Student: The target is a cupin type-2 domain-containing protein from Actinomycetota: MTKQFFKKEELPITTFEWGDVVNRLEPKTSGCETFVVMDVTLDPGGMHNFHKHVDQDEIIIVLKGKVEQWVDKNKQILNAGDSAFVPKNTVHASFNIFDEPATLQVVLAPAKGETGYELVDVAEEEPWKSIR
The starting nanobody, numbered sequentially along its chain, is: QVQLVESGGGLVQPRGSLRLSCAASGFTLSYYSVSWYRQAPGKEREMVSTISGVSGTTNYSDSVKGRFTISRDNAKNTVYLHMNSLKPEDTAVYYCNAGPGFAGPWGQGTQVTVSS

Structure prediction before any mutation:
């Protein structure tokens, strides 16, 4: 029931056209109900467009590369080692506008649902549709 | 100048095999998720297979799963599509592309024809 050690080779990976998501810790594999951890890789030009997590706080830590990180209507370039706190219900997005891959480690709490997180896509709603 | 060039197509009999190549110039192919697409006459272009740049993880459409294998050779800056157990419905022009973040043009593709 409770798994405590995870080898890199065992971790579930989902591949998208813009990059990868590695599920480091999720409720169904660990039994952890309090948080979820994912590594998100963005190819050059890749992105995770504007969205929010209802009632989940998030920290985004840059492990490799650089990203243009938005929290609400504010943006900054984050380098490896930098982080962003995204309060619950706050719209955010990550854009790799650079020419090398970027890897973000994200933690969301509390865990929700089977995958440990839920999101609301707002990329087609104003002001997010037009803000960039 | 960034460029992806497809090659390796041809005429084959049913149950035959081909290997397609997607060679990149002007950029580092392993930074991107690379996908093979195909387009039969009168149909929309459809995704066939993807290989992730960073992880190397692969994905396949249901129609080719178990028959096609995508792979990458970083030293040659090339992605391959190994096609086995070919069927007439696999007949199409095959293209490769590096996803929405890649600014390069589509190539001319490579024709695969499986005789009926």
């Amino acid at each position: 029931m409770t798994k405590q050690f995870f080898k890199k080779e065992e971790l579930p990976i989902t591949t998208f056209e813009w990059g990868d998501v590695v599920n480091r810790l999720e409720p169904k594999t660990s039994g952890c109900e309090t948080f979820v951890v994912m590594d998100v890789t963005l190819d050059p030009g890749g992105m995770h467009n504007f969205h929010k997590h209802v009632d989940q706080d998030e920290i985004i830590i840059v492990l490799k590369g650089k990203v243009e990180q938005w929290v609400d209507k504010n943006k900054q370039i984050l380098n490896a080692g930098d982080s962003a706190f995204v309060p619950k219900n706050t719209v955010h997005a990550s854009f790799n506008i650079f020419d090398e891959p970027a890897t973000l480690q994200v933690v969301l709490a509390p865990a929700k649902g089977e995958t440990g997180y839920e999101l609301v896509d707002v990329a087609e709603e104003e002001p997010w549709k037009s803000i960039r | 100048q960034v460029q992806l060039v497809e090659s390796g197509g041809g005429l084959v009999q049913p149950r035959g095999s081909l290997r397609l190549s997607c060679a990149a110039s002007g950029f580092t192919l392993s930074y991107y998720s690379v996908s093979w697409y195909r387009q039969a006459p009168g149909k929309e272009r459809e995704m066939v297979s993807t290989i992730s740049g960073v992880s190397g993880t692969t994905n396949y459409s249901d129609s080719v799963k178990g028959r096609f294998t995508i792979s990458r050779d970083n030293a040659k800056n090339t992605v391959y599509l190994h096609m086995n157990s070919l069927k007439p419905e696999d007949t199409a022009v095959y293209y490769c592309n590096a996803g929405p973040g890649f600014a390069g043009p589509w190539g001319q593709g490579t024709q695969v024809t499986v005789s009926s």

Tutor: Every structure and binding effect here is predicted by computer, not measured.

Student: The first step is Y32D, in the binder's CDR1. What does the tyrosine touch?

Tutor: That is unknown, since the start has no reliable pose. The swap is a predicted loss, and with the variant equally unsettled, no contact explains it.

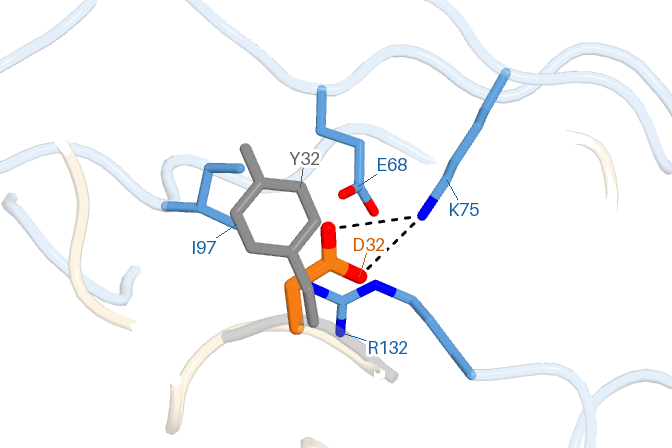
Y32D near target E68, K75, I97 and R132, with the old binder overlaid on the new pose (old side chain gray, new orange, target blue). Here and below, any dashes link polar atoms that lie close in one sampled model; the text follows the consensus of the predictions, so the two can differ.

Student: What about S55N/T57H in CDR2 with G101Y in CDR3?

Tutor: Again the old residues have no known partners. This trio of larger side chains ranks lower than the start and gives no dependable pose.

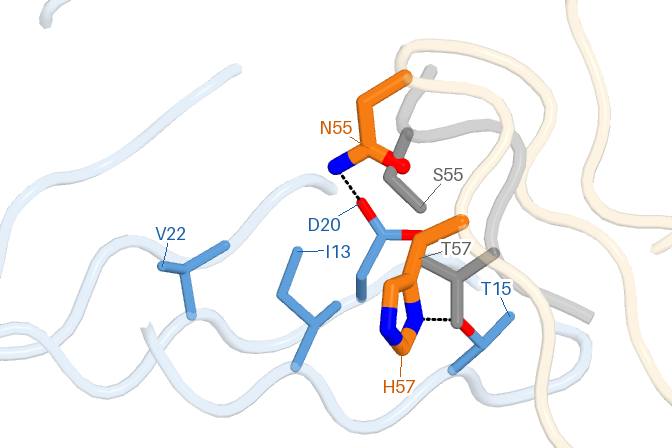
S55N/T57H beside target I13, T15, D20 and V22.

Student: And P100T/G101A, both in CDR3 of the same start?

Tutor: It is a poorer predicted binder. Its placement stays uncertain, so I cannot say why.

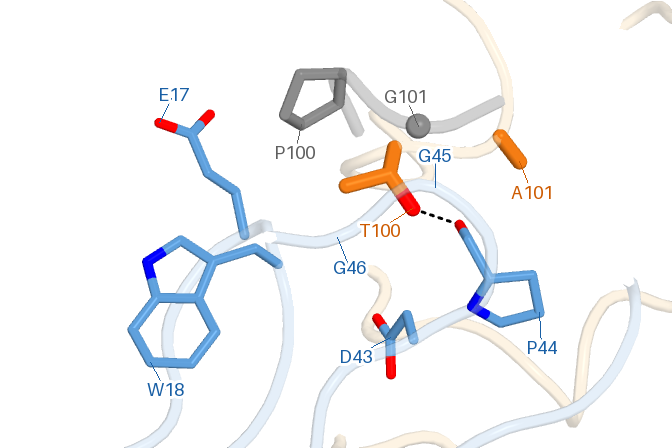
P100T/G101A with target E17, W18 and D43 to G46.

Student: Next is Y31K/Y32R/S52P, again at positions without known contacts.

Tutor: That ranks lower too. Two positive charges in CDR1 and a proline in CDR2 yield no trustworthy pose, and the start remains the running best.

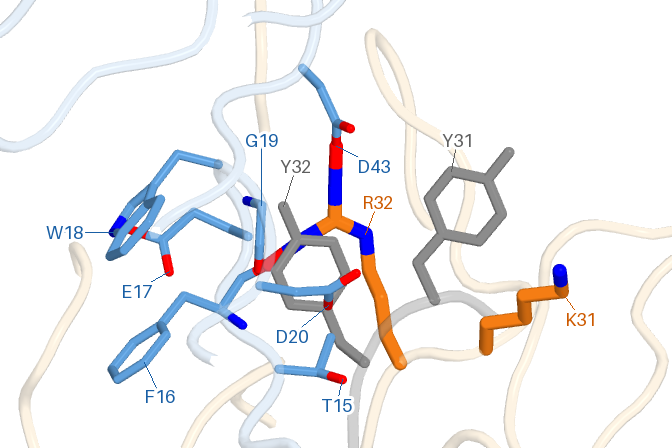
Y31K/Y32R near target T15 to D20 and D43, with the old binder overlaid on the new pose.

Student: How does T57G/G101A fare from that start?

Tutor: It is a predicted gain and becomes the running best, now with a credible pose. Binder G57 grazes target I13 and T15, while A101 brushes target P44 and G45. Such light contacts explain little. The swaps may instead reshape the loops, though neither can take the credit alone.

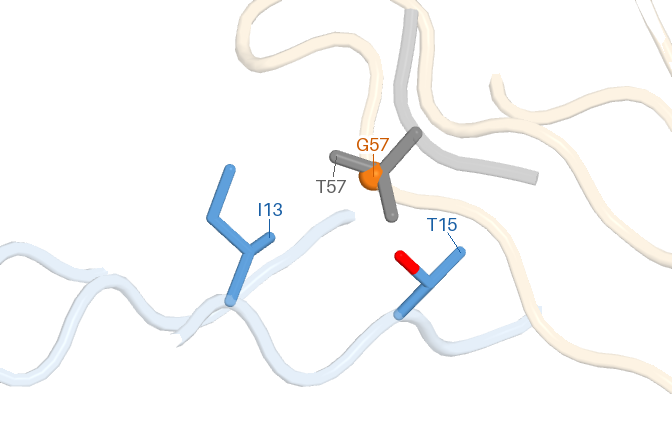
T57G beside target I13 and T15.

Student: Then comes G57N/T58Y/P100H. Binder G57 and T58 lightly touch target T15, G57 also I13, and P100 rests on target E17.

Tutor: A predicted loss. N57 hydrogen-bonds to target T15 and the I13 backbone, Y58 finds no lasting partner, and H100 lies against target W18, G45 and G46. But binder S52 and S55 give up some of their hold on target D20, and S55 leaves I13. The new contacts may come at their neighbours' expense.

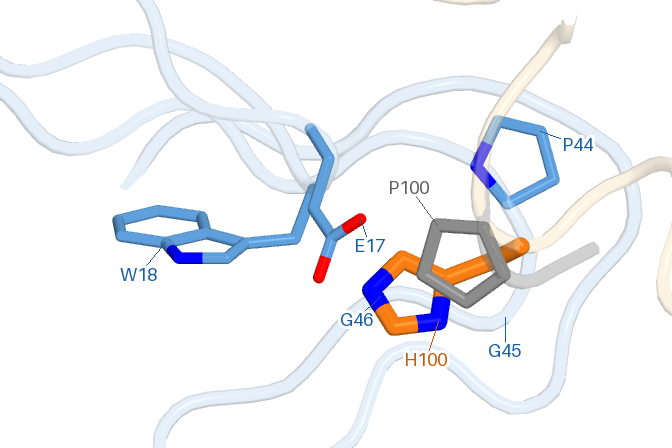
P100H with target E17, W18 and P44 to G46.

Student: What about Y32L/I51H/G57H? Binder Y32 leans on target P44, I51 has no regular partner, and G57 skims target I13 and T15.

Tutor: It ranks lower. L32 keeps P44, H57 meets I13, H51 stays out of contact, and binder P100 reaches target G45. However, binder Y31 loses target E100, S33 its bond to the target F16 backbone, and S52 its contact with T15. Perhaps the histidines shift the loops.

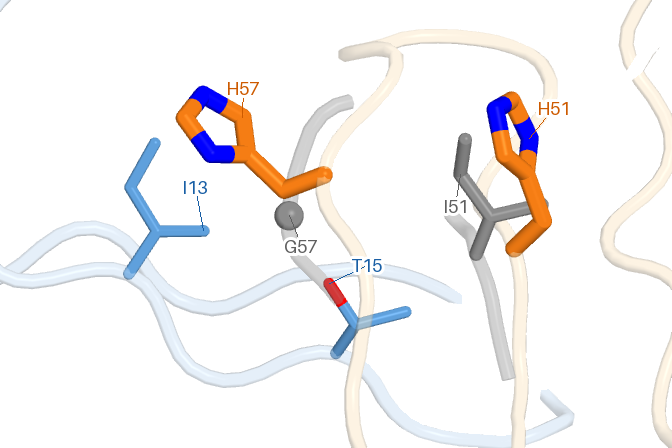
G57H/I51H near target I13 and T15.

Student: Now Y32N/S52N/S55A. Binder Y32 sits on target P44, both serines hydrogen-bond to target D20, and they also touch T15 and I13, respectively.

Tutor: This is a much poorer predicted binder, with no reliable pose. Small hydroxyls suit an aspartate's carboxylate, so removing both is a plausible cause, although the swaps are not separated.

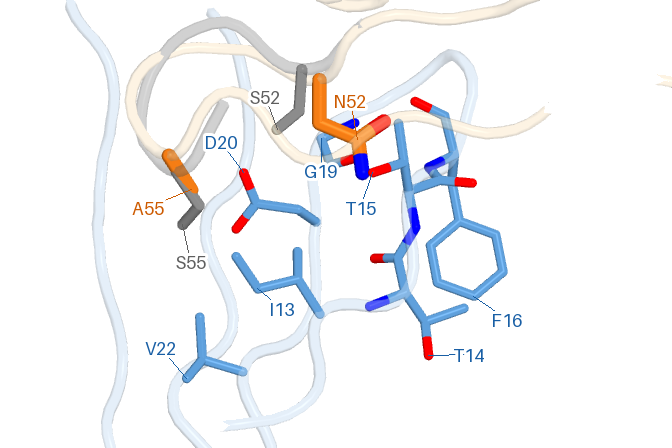
S52N/S55A overlaid on the earlier pose, near target I13 to F16, G19 and D20.

Student: And S52T alone, at the serine that touches target T15 and bonds to D20?

Tutor: It ranks higher and joins the running best. T52 keeps those contacts, and binder N59 now packs against T15. Threonine preserves the hydroxyl, and its extra methyl may make the fit snugger.

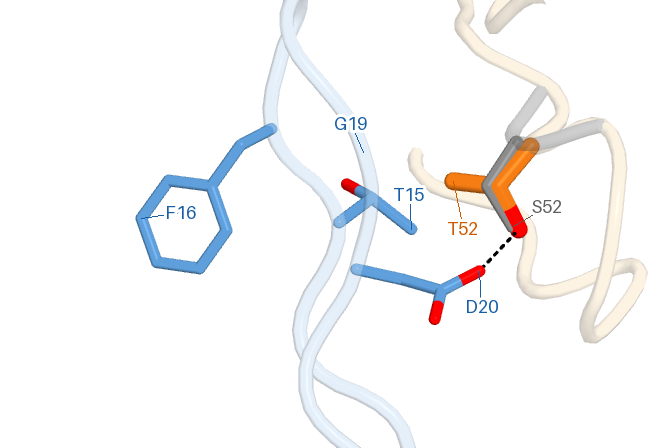
S52T with target T15, F16, G19 and D20.

Student: Next, Y32W/T52K/A101T. The old residues meet target P44, the T15 and D20 pair, and G45, respectively.

Tutor: A large predicted loss, and the pose becomes uncertain. Lysine could complement D20 in charge, but may be too long for a spot that a short hydroxyl reaches. The other two swaps add bulk as well and could share the blame.

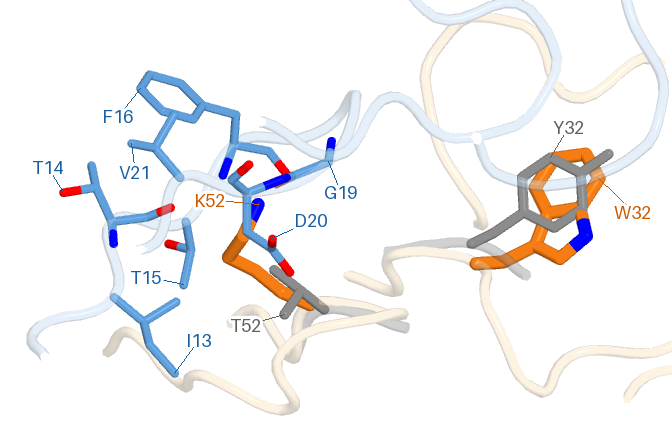
T52K/Y32W overlaid on the earlier pose, near target I13 to F16 and G19 to V21.

Student: What of Y31V/S35E? Binder Y31 lies across target P44, E100 and P101, and S35 just reaches target E17.

Tutor: It ranks far lower, with no convincing pose. Valine lacks the ring's broad surface for those prolines, and a glutamate near E17 may be repelled. Either could be responsible.

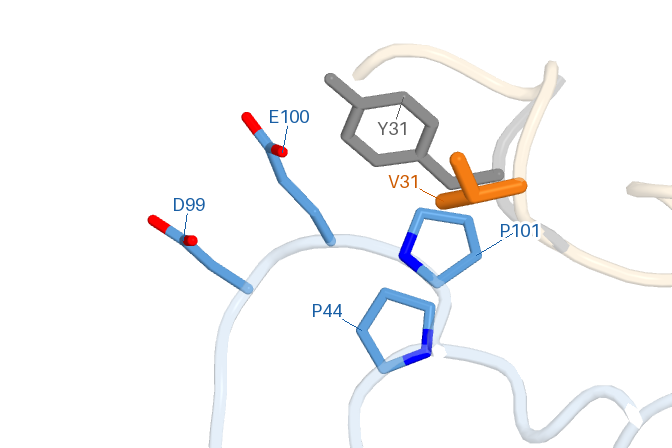
Y31V overlaid on the earlier pose, near target P44 and D99 to P101.

Student: Then T52S/A98R/P100T. Binder T52 holds target T15 and D20, A98 grazes target E17, and P100 packs against E17.

Tutor: A better predicted binder, so all three carry forward. T100 nestles against target W18 and D43 to G46, bonding to the P44 backbone. S52 keeps its D20 bond, while R98 has no steady target partner. Binder Y37 and M47 now meet E17 and N59 bonds to the T15 backbone, though S55 loses I13 and its backbone bond to D20. T100 looks the likeliest contributor, but this step does not isolate it.

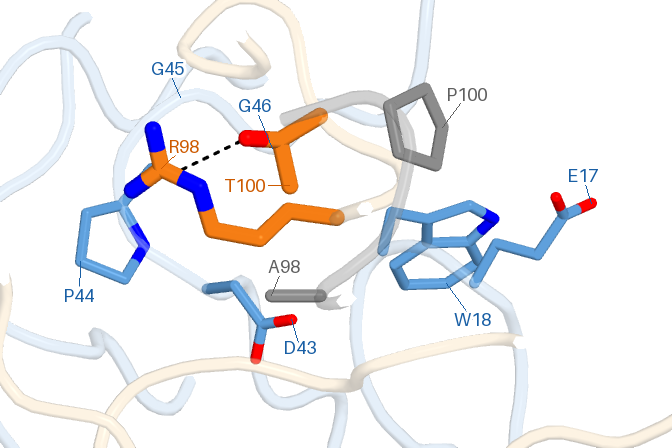
P100T/A98R with target E17, W18 and D43 to G46.

Student: How about T50V in CDR2, where the threonine lightly touches target T15, F16 and E17?

Tutor: A predicted gain, and the new running best. V50 packs against T15. Replacing a hydroxyl with a methyl may improve nonpolar contact there, at least in this version of the binder.

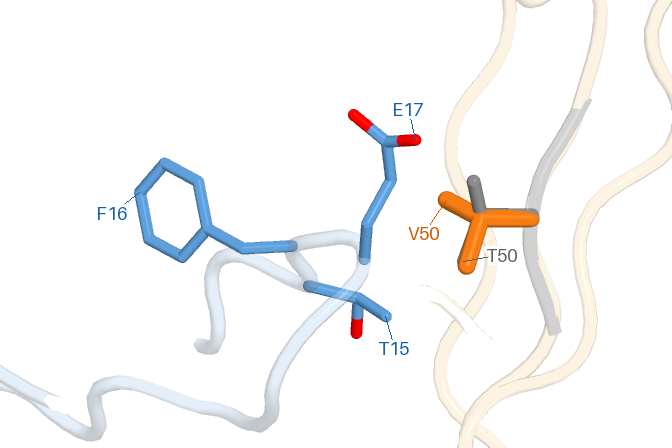
T50V beside target T15, F16 and E17.

Student: And T100P? That threonine touches target W18 and D43 to G46 and bonds to the P44 backbone.

Tutor: It is a far poorer predicted binder. Proline keeps most of the packing but loses D43 and the bond. Binder Y37 leaves E17, and two backbone-to-backbone bonds vanish: binder G99 to target E17, and A101 to target G45. Proline cannot donate a hydrogen bond and restricts the chain, which probably upsets CDR3's fit.

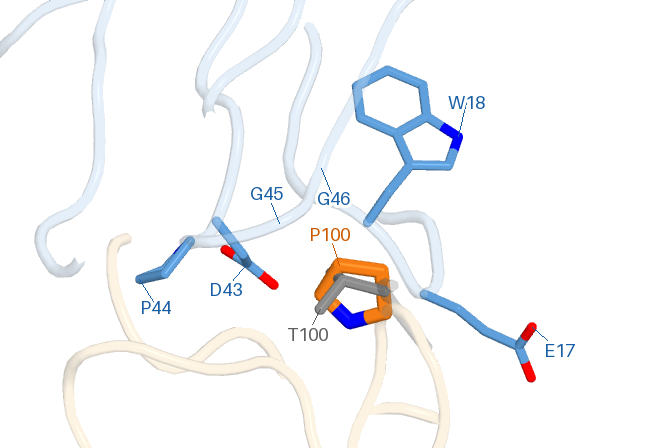
T100P with target E17, W18 and D43 to G46.

Student: Next is F102S in CDR3, where the ring covers target P44, G45 and I97.

Tutor: That ranks lower. S102 bonds to the P44 backbone, but binder T100 loses its own bond there and its D43 contact, and G99 its bond with target E17. A small polar group seems a poor substitute for a ring on this largely nonpolar patch.

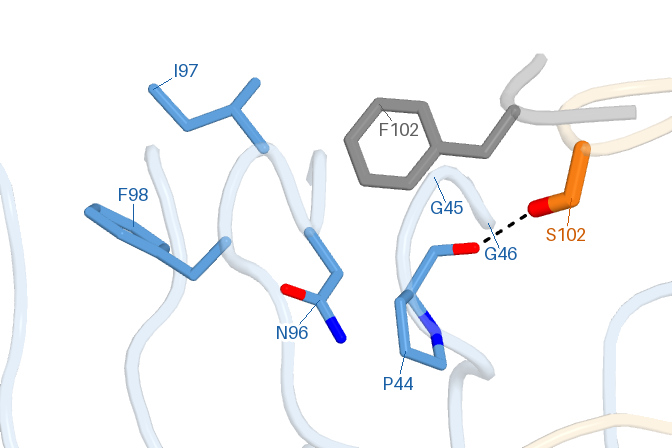
F102S with target P44 to G46 and N96 to F98.

Student: What about Y31E/S55T? Binder Y31 spans target P44 and D99 to P101, and S55 bonds to target D20.

Tutor: A predicted loss. T55 keeps the bond and adds packing on D20, but E31 retains only P101. Binder S33 also lets go of target F16 and E17, and G99 of E17. I suspect the glutamate, which removes the ring and brings negative charge toward target D99 and E100.

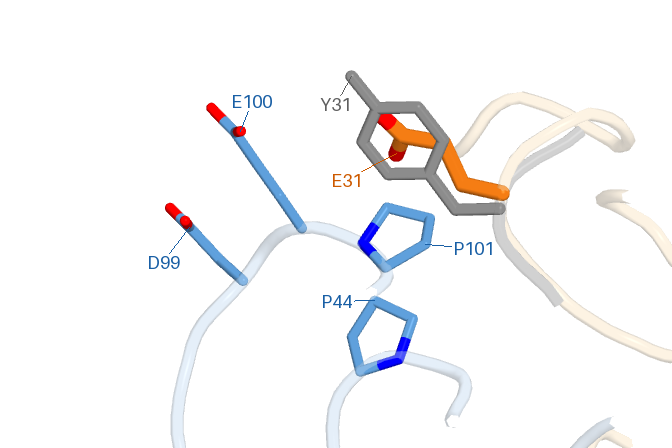
Y31E with target P44 and D99 to P101.

Student: Now S33G/G99L. Binder S33 bonds to target D43 and the F16 backbone and touches E17, while G99 pairs backbone to backbone with E17.

Tutor: It ranks far lower, and no dependable pose remains. Glycine removes the hydroxyl that engages D43, and leucine may crowd a place where the two backbones come close. Their separate effects are unknown.

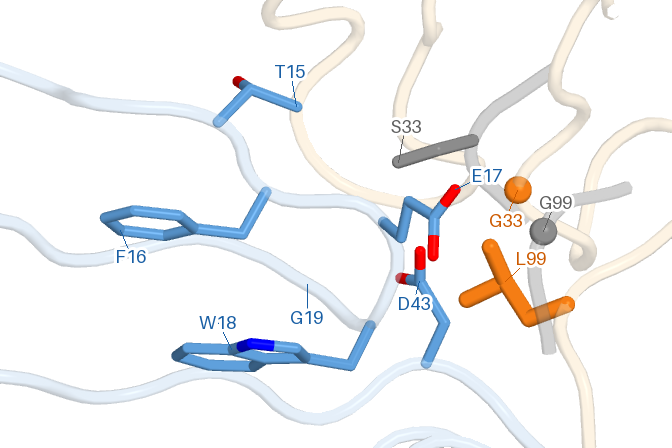
G99L/S33G with target T15 to G19 and D43.

Student: And L29F/Y32N/V50T? Binder L29 has no steady partner, Y32 rests on target P44, and V50 on target T15.

Tutor: A predicted gain, and all three are kept. F29 stays off the target, N32 keeps P44, and T50 returns to grazing T15 to E17. Binder S33 loses target F16 and E17, and G99 its E17 bond, so the contacts do not explain the gain. It does suggest that those lost contacts are dispensable, and that Y32N alone need not have caused the earlier loss.

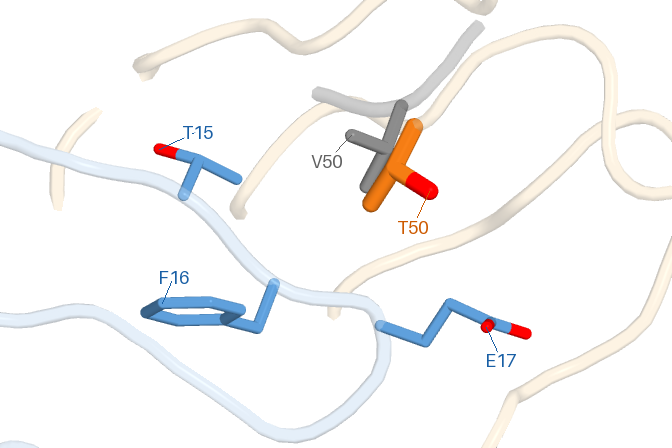
V50T beside target T15, F16 and E17.

Student: Which design is best overall?

Tutor: This one, which ranks far higher than the start and has a confidently predicted interface. Its net swaps are L29F/Y32N/T57G/A98R/P100T/G101A: QVQLVESGGGLVQPRGSLRLSCAASGFTFSYNSVSWYRQAPGKEREMVSTISGVSGGTNYSDSVKGRFTISRDNAKNTVYLHMNSLKPEDTAVYYCNRGTAFAGPWGQGTQVTVSS

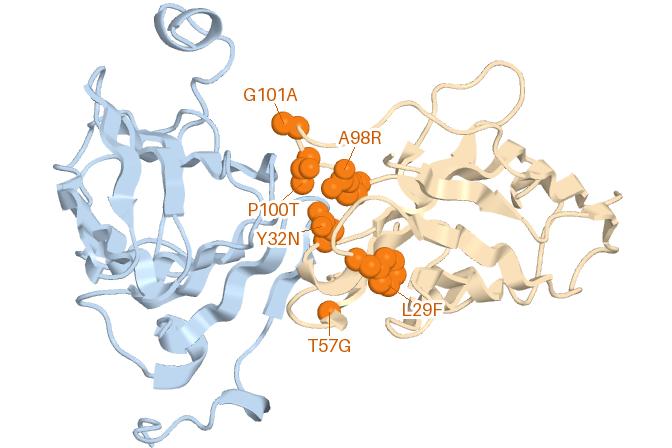
The final complex, target pale blue and binder pale orange, with side chains that differ from the start as orange spheres.

Student: So what does this target want from a binder?

Tutor: The predictions favor a close fit around the target's D43 to G46 stretch. Binder T100 bonds to the P44 backbone and packs against W18, A101 pairs with the G45 backbone, and S33 bonds to D43. Aromatic rings suit binder positions 31 and 102, covering target P44 together with P101 and I97, respectively. Binder V54 adds nonpolar contact with target T41 and P101.

On the other side, they favor short hydroxyl side chains at binder 52 and 55 for target D20. Binder N59 bonds to the target T15 backbone, and framework Y37 and M47 hold target E17. Positions 32 and 50 allow some choice.

The clearest things to avoid are proline at binder 100 and serine at 102. Less certainly, because these swaps come in combinations, the predictions disfavor losing the ring at 31 or the hydroxyls at 33, 52 and 55, adding bulk at 57 or 99, and placing acidic residues beside the target's own.